The target was a tail assembly chaperone from Herbiconiux.

Target sequence: MTSPIDDFDAILDAAESAERAPVELEVALGDQVVTFEFIPMDGLEYSDLVATHPPRPTAQTDAGVGFNSHAAVRDLPVKYIRRVVDGERREITQEQWDRAFSRFLGRDVELAATCLWGVNFYTPNARVQQLKKA

Starting minibinder: SDNSEALKILQIIFQKLVGRPGVEDSPEAKEILKKFLKLIEEDDDADPEAYIDLFHEAIKFLQKN

Here is the predicted structure of the unmutated complex.
């Protein structure tokens, strides 16, 4: 018995209503711990962000992830970054991100870049296999 | 597999960021590194949810150390 007709519209409706799984990162800014939330990007926007930040020849991390993730996360559109304050998500402006990022230490930059790559590449790779095995 | 290659990249980043006295020898760091090695060895047999869980665990550990 073949499967019934596939309902692609129902699949799309469910996908459109699903929240994208983000990652949180705590950064020390002055004497405060600020929590940022990185949201998976629309795929074409991520692809364009990657394409406009080519890997640096001497950077080992860039060779691994395939782009200059440090510069890319600095230039991340702020609709994909939120602050988390007492469990509430708050939008930030590009000016606020630029100012916050200017205070990041090298370690903060590494972690933010890892979050960008993680939610847009690492986690989605695993999720396809997760769904296949379900 | 594609998951194992991405995992190896994450492992390199993790080892770079924990490579300092007091952190790299901690039981928690060693436990996370064991999870990386286990998943790499299991490759396509590994539970994909474990890859996702390990990413979040690694980020949480790194941000506090």
């Amino acid at each position: 018995m073949t499967s019934p007709i596939d309902d692609f519209d129902a699949i799309l409706d469910a996908a459109e209503s699903a929240e994208r799984a983000p990652v949180e990162l705590e950064v020390a800014l002055g004497d405060q711990v600020v929590t940022f939330e990185f949201i998976p990007m629309d795929g074409l926007e991520y692809s364009d962000l990657v394409a406009t930040h080519p890997p640096r020849p001497t950077a080992q991390t860039d060779a691994g992830v395939g782009f200059n993730s440090h510069a890319a996360v600095r230039d991340l559109p702020v609709k994909y970054i939120r602050r988390v304050v007492d469990g509430e998500r708050r939008e930030i402006t590009q000016e606020q991100w630029d100012r916050a990022f200017s205070r990041f230490l090298g370690r903060d930059v590494e972690l933010a870049a890892t979050c960008l790559w993680g939610v847009n590449f690492y986690t989605p790779n695993a999720r396809v296999q997760q769904l296949k095995k379900a | 597999s594609d998951n194992s290659e991405a995992l190896k990249i994450l492992q390199i980043i993790f080892q770079k960021l924990v490579g300092r006295p007091g952190v790299e020898d901690s039981p928690e760091a060693k436990e996370i590194l064991k999870k990386f090695l286990k998943l790499i060895e299991e490759d396509d047999d590994a539970d994909p949810e474990a890859y996702i869980d390990l990413f979040h665990e690694a980020i949480k550990f790194l941000q506090k150390n």

Nothing here was measured: every structure and every effect on binding came from a prediction model.

Round 1 put serine in place of Pro21, in the binder's first helix, and glutamine in place of Tyr51, in its third. The predicted effect on affinity was beneficial. Position 51 kept its backbone hydrogen bond to the target's Tyr122, but its side chain now lay against Ala126 instead of that ring. Position 21 had no steady contact either way, though the binder's neighbouring Arg20 was no longer close to the target's Arg107, which may have eased repulsion between the positive charges. Both edits were kept, making this the current lead.

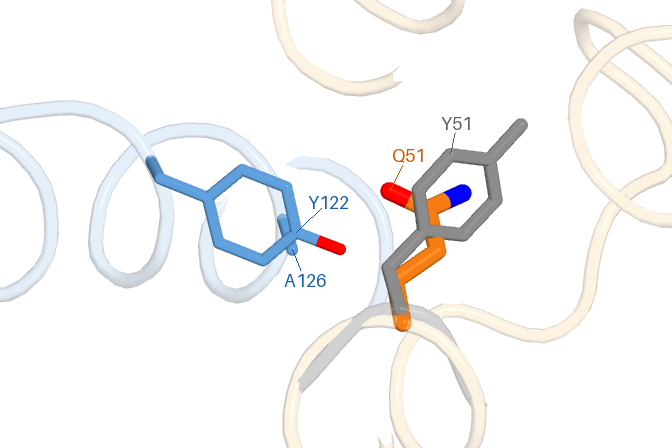
Glutamine in place of Tyr51 near the target's Tyr122 and Ala126, with the old side chain gray, the new one orange and target residues blue. These views use one predicted model apiece and draw its polar contacts as dashes; the text goes by what most predictions agree on, which may be fewer bonds.

Round 2 tried leucine in place of Ile52, isoleucine in place of Leu54, arginine in place of His56 and asparagine in place of Gln63, all in the third helix. After these edits, the binder was predicted to bind more loosely. Leu52 touched more of the target's helix around Ala126, Ile54 reached its Tyr122, and Asn63 added a hydrogen bond to its Glu24 backbone. Arg56 traded contact with the target's Val23 for a bond to the Pro22 backbone. These mostly richer contacts did not explain the decline, and the edits were dropped.

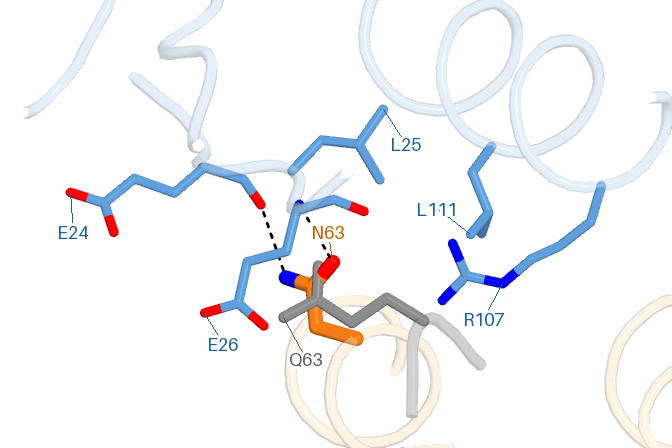
Asparagine in place of Gln63, with the target's Glu24, Leu25, Glu26 and Arg107.

Round 3 placed phenylalanine at both Leu7 and Ile59. This form of the binder was modelled to grip the target far less tightly. Phe7 met the target's Tyr122 as leucine had, while Phe59 spread beyond Thr114 and Cys115 to Val23, Leu25 and Leu111. The binder's Ile52 and His56 lost contacts, so the larger ring at 59 may have displaced its own helix.

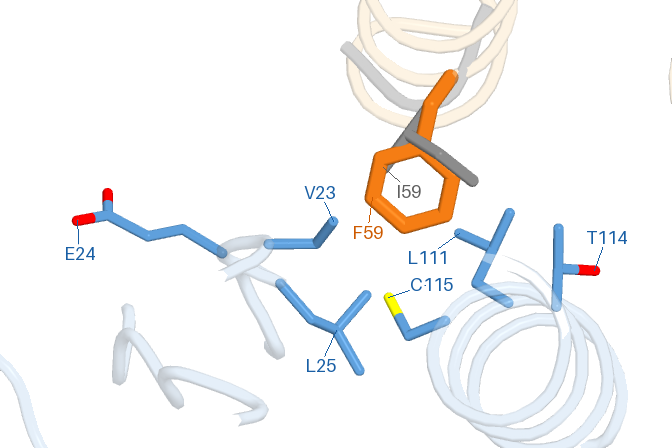
Phenylalanine in place of Ile59, with the target's Val23, Leu25, Leu111, Thr114 and Cys115.

Round 4 combined phenylalanine in place of Leu7, serine in place of Asp45, alanine in place of Glu49 and lysine in place of Leu54. This variant was expected to bind much less tightly than the current lead. The model could not place it reliably, leaving no new contacts to read. Of the old residues, only Leu7 had firm contact, with the target's Tyr122, but the other edits also removed negative charge and a hydrophobic side chain.

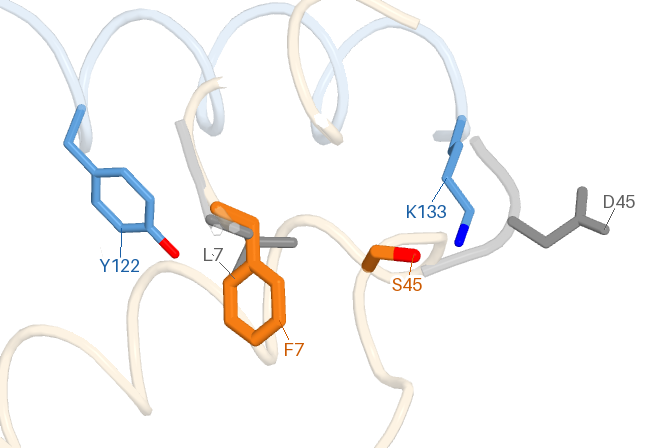
Phenylalanine in place of Leu7 and serine in place of Asp45, with the target's Tyr122 and Lys133.

Round 5 put isoleucine in place of Leu10 and arginine in place of Lys16, both in the first helix. The computed effect on affinity was strongly detrimental. Ile10 still lay against the target's Trp117 and Tyr122, and Arg16 kept the hydrogen bond to its Thr61 and the salt bridge to its Glu110. The contacts offered no explanation, though side-chain shape may have mattered even with the chemistry conserved.

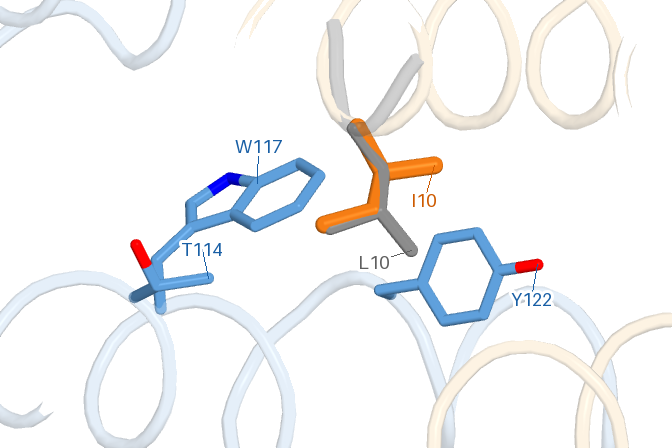
Isoleucine in place of Leu10, with the target's Thr114, Trp117 and Tyr122.

Round 6 tried serine in place of Ile13 and aspartate in place of Gln63. After these edits, the binder was predicted to bind far more loosely. The small, polar Ser13 lost touch with the target's Thr61. Asp63 formed a salt bridge with the target's Arg107 but also sat near its negatively charged Glu26. Lost packing, repulsion or both could have been responsible.

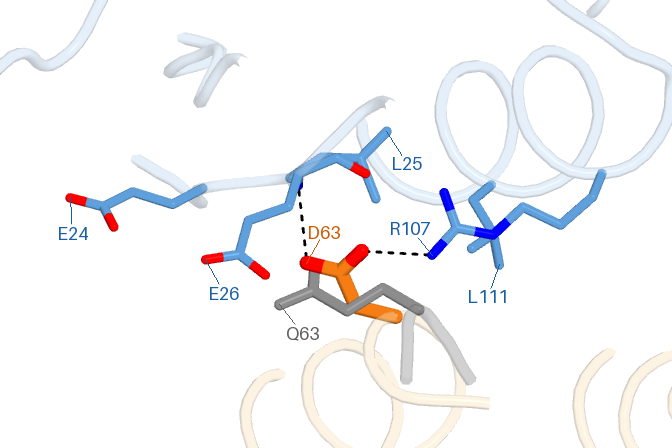
Aspartate in place of Gln63, with the target's Glu24, Glu26 and Arg107.

Round 7 put glutamine in place of Asp2 and tyrosine in place of His56. This form was modelled to grip the target more tightly. Position 2 only grazed the target's Asn125, before and after. Tyr56 kept histidine's contact with the target's Val23 and added a hydrogen bond to the Pro22 backbone, while the binder's Phe55 gained contact with the target's Thr123. The longer ring plausibly helped, though it was not tested alone. Both edits entered the current lead.

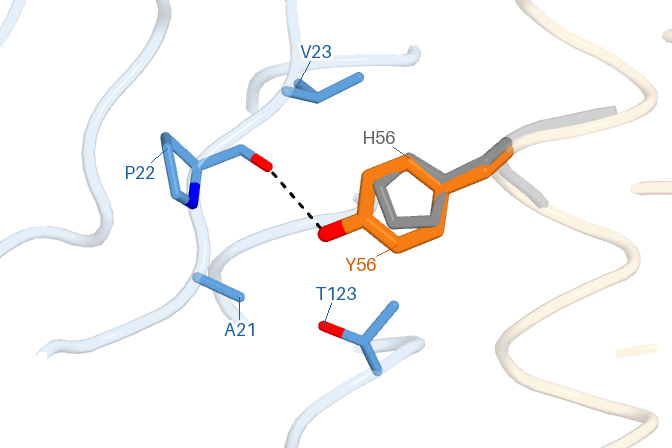
Tyrosine in place of His56, with the target's Pro22, Val23 and Thr123.

Round 8 combined leucine in place of Ile13, glutamine in place of Lys16, and tryptophan in place of both Leu17 and Gln63. The variant was expected to bind much less tightly than the current lead. Leu13 still touched the target's Thr61, but the neutral Gln16 exchanged the salt bridge with its Glu110 for a hydrogen bond to its Gln60. Both tryptophans found contacts around the target's Arg107, and Trp63 lost the bond to its Glu26 backbone. Added bulk apparently did not make up for the lost polar pairings.

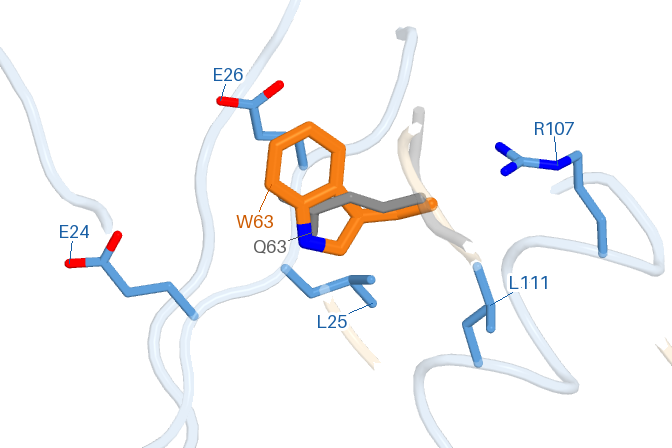
Tryptophan in place of Gln63, with the target's Leu25, Glu26 and Arg107.

Round 9 tried asparagine in place of Leu10, phenylalanine in place of Ile12, alanine in place of Lys16 and tryptophan in place of Phe55. The predicted effect on affinity was severely detrimental. Asn10 set a polar amide against the target's Trp117 and Tyr122, surfaces better suited to a hydrocarbon, and Ala16 gave up the salt bridge to its Glu110. Phe12 settled against the target's Gln60 and Trp55 reached its Cys115, evidently without compensating.

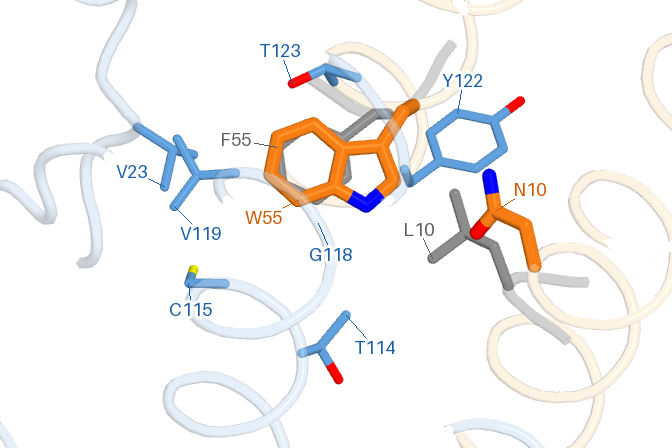
Tryptophan in place of Phe55 and asparagine in place of Leu10, with the target's Val23, Cys115, Gly118 and Tyr122.

Round 10 put threonine in place of Ile9, leucine in place of Ile13, glycine in place of Asp43 and asparagine in place of Gln63. After these edits, the binder was predicted to bind tighter. Thr9 kept its packing and added a hydrogen bond to the target's Gly64 backbone, while Leu13 now reached Trp117 as well as Thr61. Asn63 bonded to the backbone of the target's Glu24 as well as Glu26, an amide being a natural partner for a strand's edge. Loop position 43 had no steady contact, and the binder's Ser21 gained a bond to the target's Arg107. Leu13 and Asn63 had each appeared in a losing variant, so the credit belonged to the combination. All four edits joined the current lead.

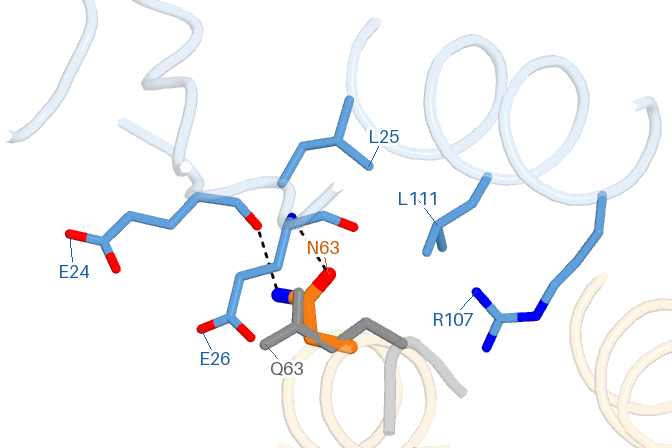
Asparagine in place of Gln63, with the target's Glu24, Leu25 and Glu26.

Round 11 tried glycine in place of Gln51 and proline in place of Tyr56. This form was modelled to grip the target far less tightly. Gly51 kept the backbone bond to the target's Tyr122, but Pro56 lost both Pro22 and Val23 as partners. Glycine and proline both tend to destabilize a helix, so the damage may have been to the binder's third helix itself.

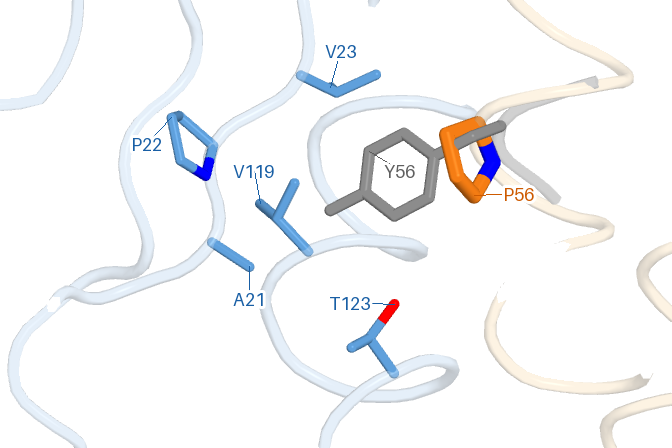
Proline in place of Tyr56, with the target's Pro22 and Val23.

Round 12 put leucine in place of Tyr56 and lysine in place of Asn63. The variant was expected to bind much less tightly than the current lead. Leu56 only brushed the target's Val23 and had no hydroxyl to offer its Pro22. Lys63 made a salt bridge with the target's Glu24 but lost the hydrogen bonds to that strand's backbone, perhaps a poor trade.

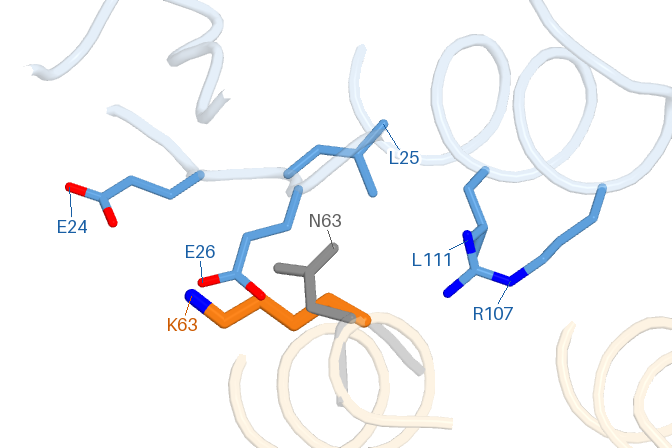
Lysine in place of Asn63, with the target's Glu24, Leu25 and Glu26.

Round 13 combined phenylalanine in place of Leu7, glutamine in place of Lys16, tyrosine in place of Ile52 and arginine in place of Asn63. The computed effect on affinity was strongly detrimental. Phe7 drew back from the target's Tyr122, Gln16 lost the bond to its Thr61, and Tyr52 lost contact with its Arg127. Arg63 formed salt bridges with the target's Glu24 and Glu26, again at the expense of backbone bonds. The losses were too widespread to blame one edit.

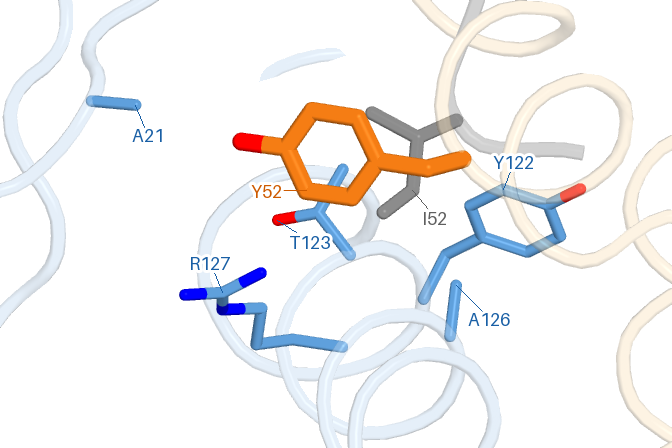
Tyrosine in place of Ile52, with the target's Thr123, Ala126 and Arg127.

Round 14 tried isoleucine in place of Phe55 and tryptophan in place of Ile59. After these edits, the binder was predicted to bind far more loosely, and no dependable complex emerged. Phe55 had lain across the target's Val23, Gly118, Tyr122 and Thr123, where the glycine's missing side chain presumably left room for a ring. Isoleucine may have underfilled that space, while tryptophan may have crowded the site by the target's Cys115.

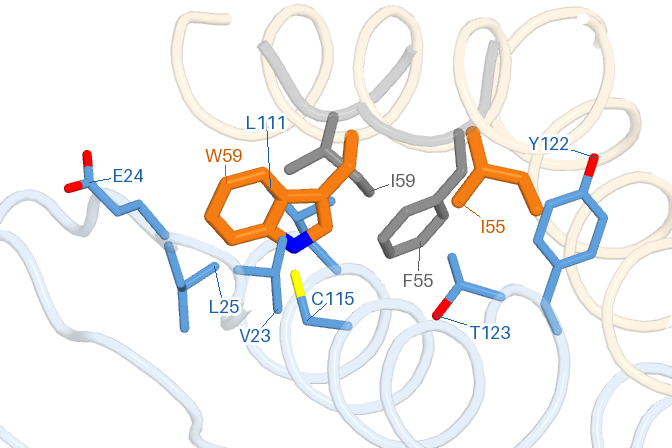
Isoleucine in place of Phe55 and tryptophan in place of Ile59, laid onto the earlier design's pose by the target's Val23, Cys115 and Tyr122.

Round 15 combined phenylalanine in place of Leu13, glutamate in place of Gln51, valine in place of Phe55 and phenylalanine in place of Tyr56. This form was modelled to grip the target far less tightly. Its position on the target was too uncertain to interpret. The edits had again removed the ring over the target's Gly118, along with the hydroxyl available to its Pro22, but their effects could not be separated.

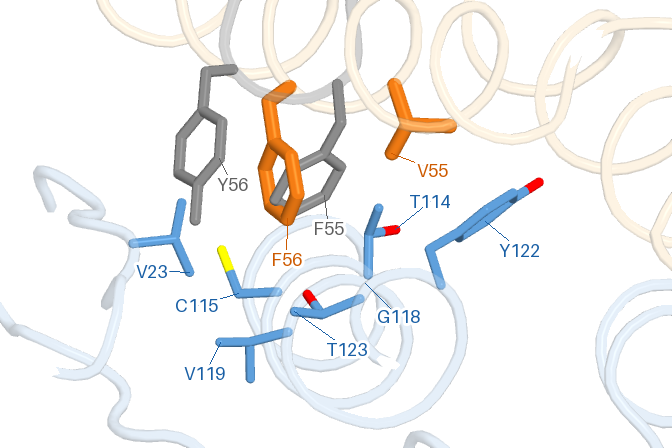
Valine in place of Phe55 and phenylalanine in place of Tyr56, with the target's Val23, Gly118 and Tyr122.

Round 16 put arginine in place of both Ala6 and Leu7, phenylalanine in place of Leu17 and histidine in place of Arg20. The variant was expected to bind less tightly than the current lead. Arg6 left the target's Trp117 and Phe121 for Ala126, Arg7 and Phe17 made no steady contact, and His20 touched the target's Leu111 but lost the salt bridge to Glu110. The first helix appeared to have shifted, perhaps because long, charged side chains suited the aromatic patch poorly.

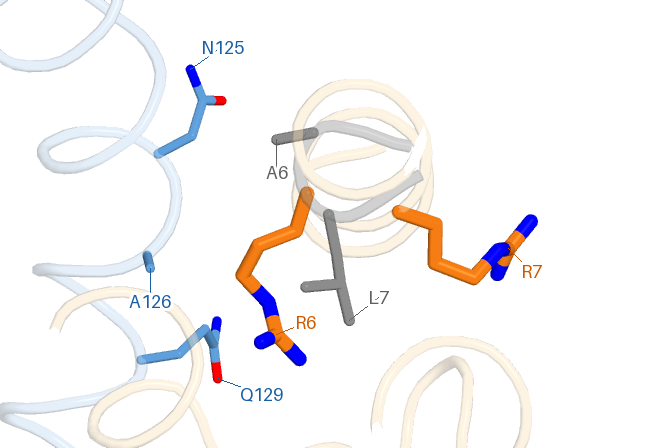
Arginine in place of Ala6 and Leu7, with the old binder laid onto the new pose by the target's Asn125, Ala126 and Gln129.

Round 17 tried asparagine in place of Ala6, arginine in place of Gln11, lysine in place of Tyr56 and valine in place of Ile59. Essentially no effect on affinity was predicted. Asn6 stayed against the target's Trp117 and Phe121 and reached Tyr122, while Val59 kept isoleucine's contacts. Neither Arg11 nor Lys56 held the target steadily, so Tyr56's contacts were either dispensable or offset, perhaps by new bonds from the binder's Asn3 to the target's Asn125 and Ala126. The current lead was retained.

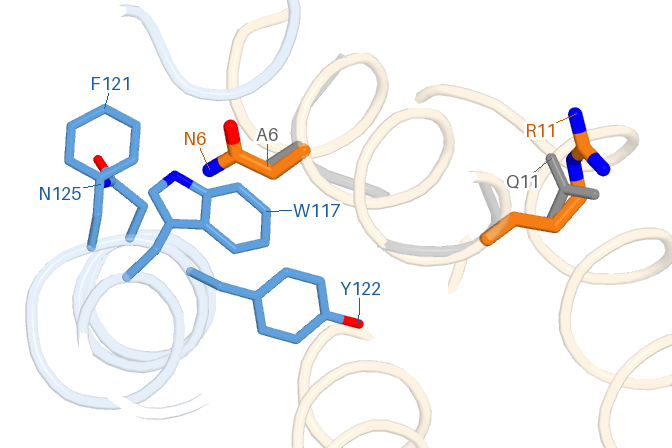
Asparagine in place of Ala6 and arginine in place of Gln11, with the target's Trp117, Phe121 and Tyr122.

Round 18 put phenylalanine in place of Leu10 and leucine in place of Phe55. After these edits, the binder was predicted to bind far more loosely. Phe10 gained contact with the target's Thr114, but Leu55 no longer reached its Val23 or Thr123. Moving the ring from one helix to the other apparently did not preserve the fit.

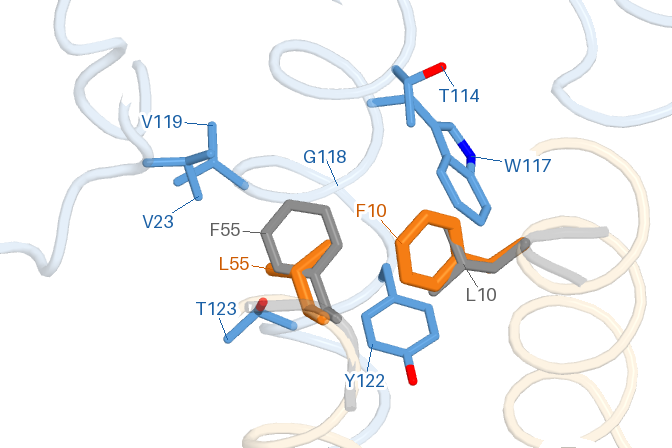
Leucine in place of Phe55 and phenylalanine in place of Leu10, with the target's Val23, Thr114, Trp117 and Tyr122.

Round 19 placed glycine at both Ala46 and Phe55. This form was modelled to grip the target far less tightly. Gly46, in the loop, gained a backbone bond to the target's Lys133, but Gly55 kept only a faint contact with its Tyr122. The binder's Leu7, Leu17 and Arg20 also lost contacts, suggesting that Phe55 had helped seat the first helix too.

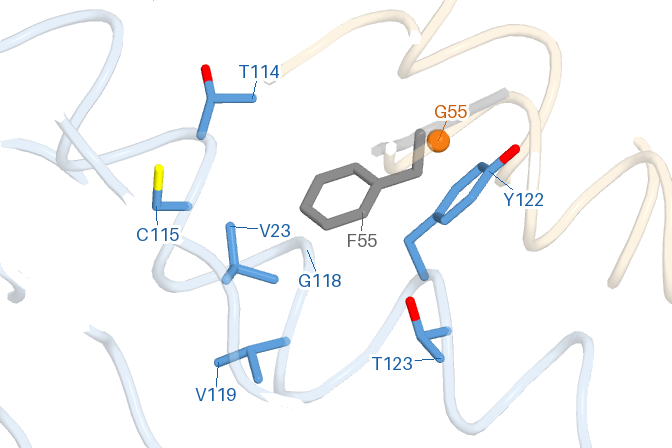
Glycine in place of Phe55, with the target's Val23, Gly118, Tyr122 and Thr123.

The best design was the one from round 10, which also carried the edits of rounds 1 and 7. It had a confidently modelled interface and was predicted to bind far better than the start.

Final sequence: SQNSEALKTLQILFQKLVGRSGVEDSPEAKEILKKFLKLIEEGDDADPEAQIDLFYEAIKFLNKN

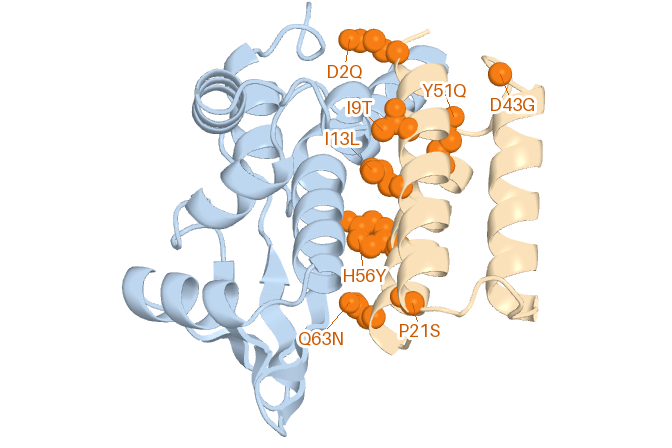
The final complex, with the target pale blue, the binder pale orange and side chains that differ from the start as orange spheres.

The predictions favored a closely fitted hydrophobic centre, with the caveat that no edit was tested alone. The binder's Phe55 covered the target's Val23, Gly118, Tyr122 and Thr123, and every variant that replaced it, with a larger or smaller residue, fared far worse. Leucines at binder positions 7, 10 and 13 suited the target's surface around Trp117 and Tyr122, and Leu17 suited its Leu111. Position 59 took isoleucine or valine, while variants with a ring there did badly.

Around that centre, the predictions favored hydrogen bonds to the target's backbone: from threonine at binder position 9 to Gly64, from a neutral amide at 63 to the Glu24 to Glu26 strand and, less essentially, from tyrosine at 56 to Pro22. Lysine at 16 and arginine at 20 suited the area around the target's Thr61 and Glu110. Variants with a charge at 63, phenylalanine at 7, anything but lysine at 16, or glycine or proline within the third helix were all disfavored, and extra contacts from bulkier side chains were no sign of tighter predicted binding.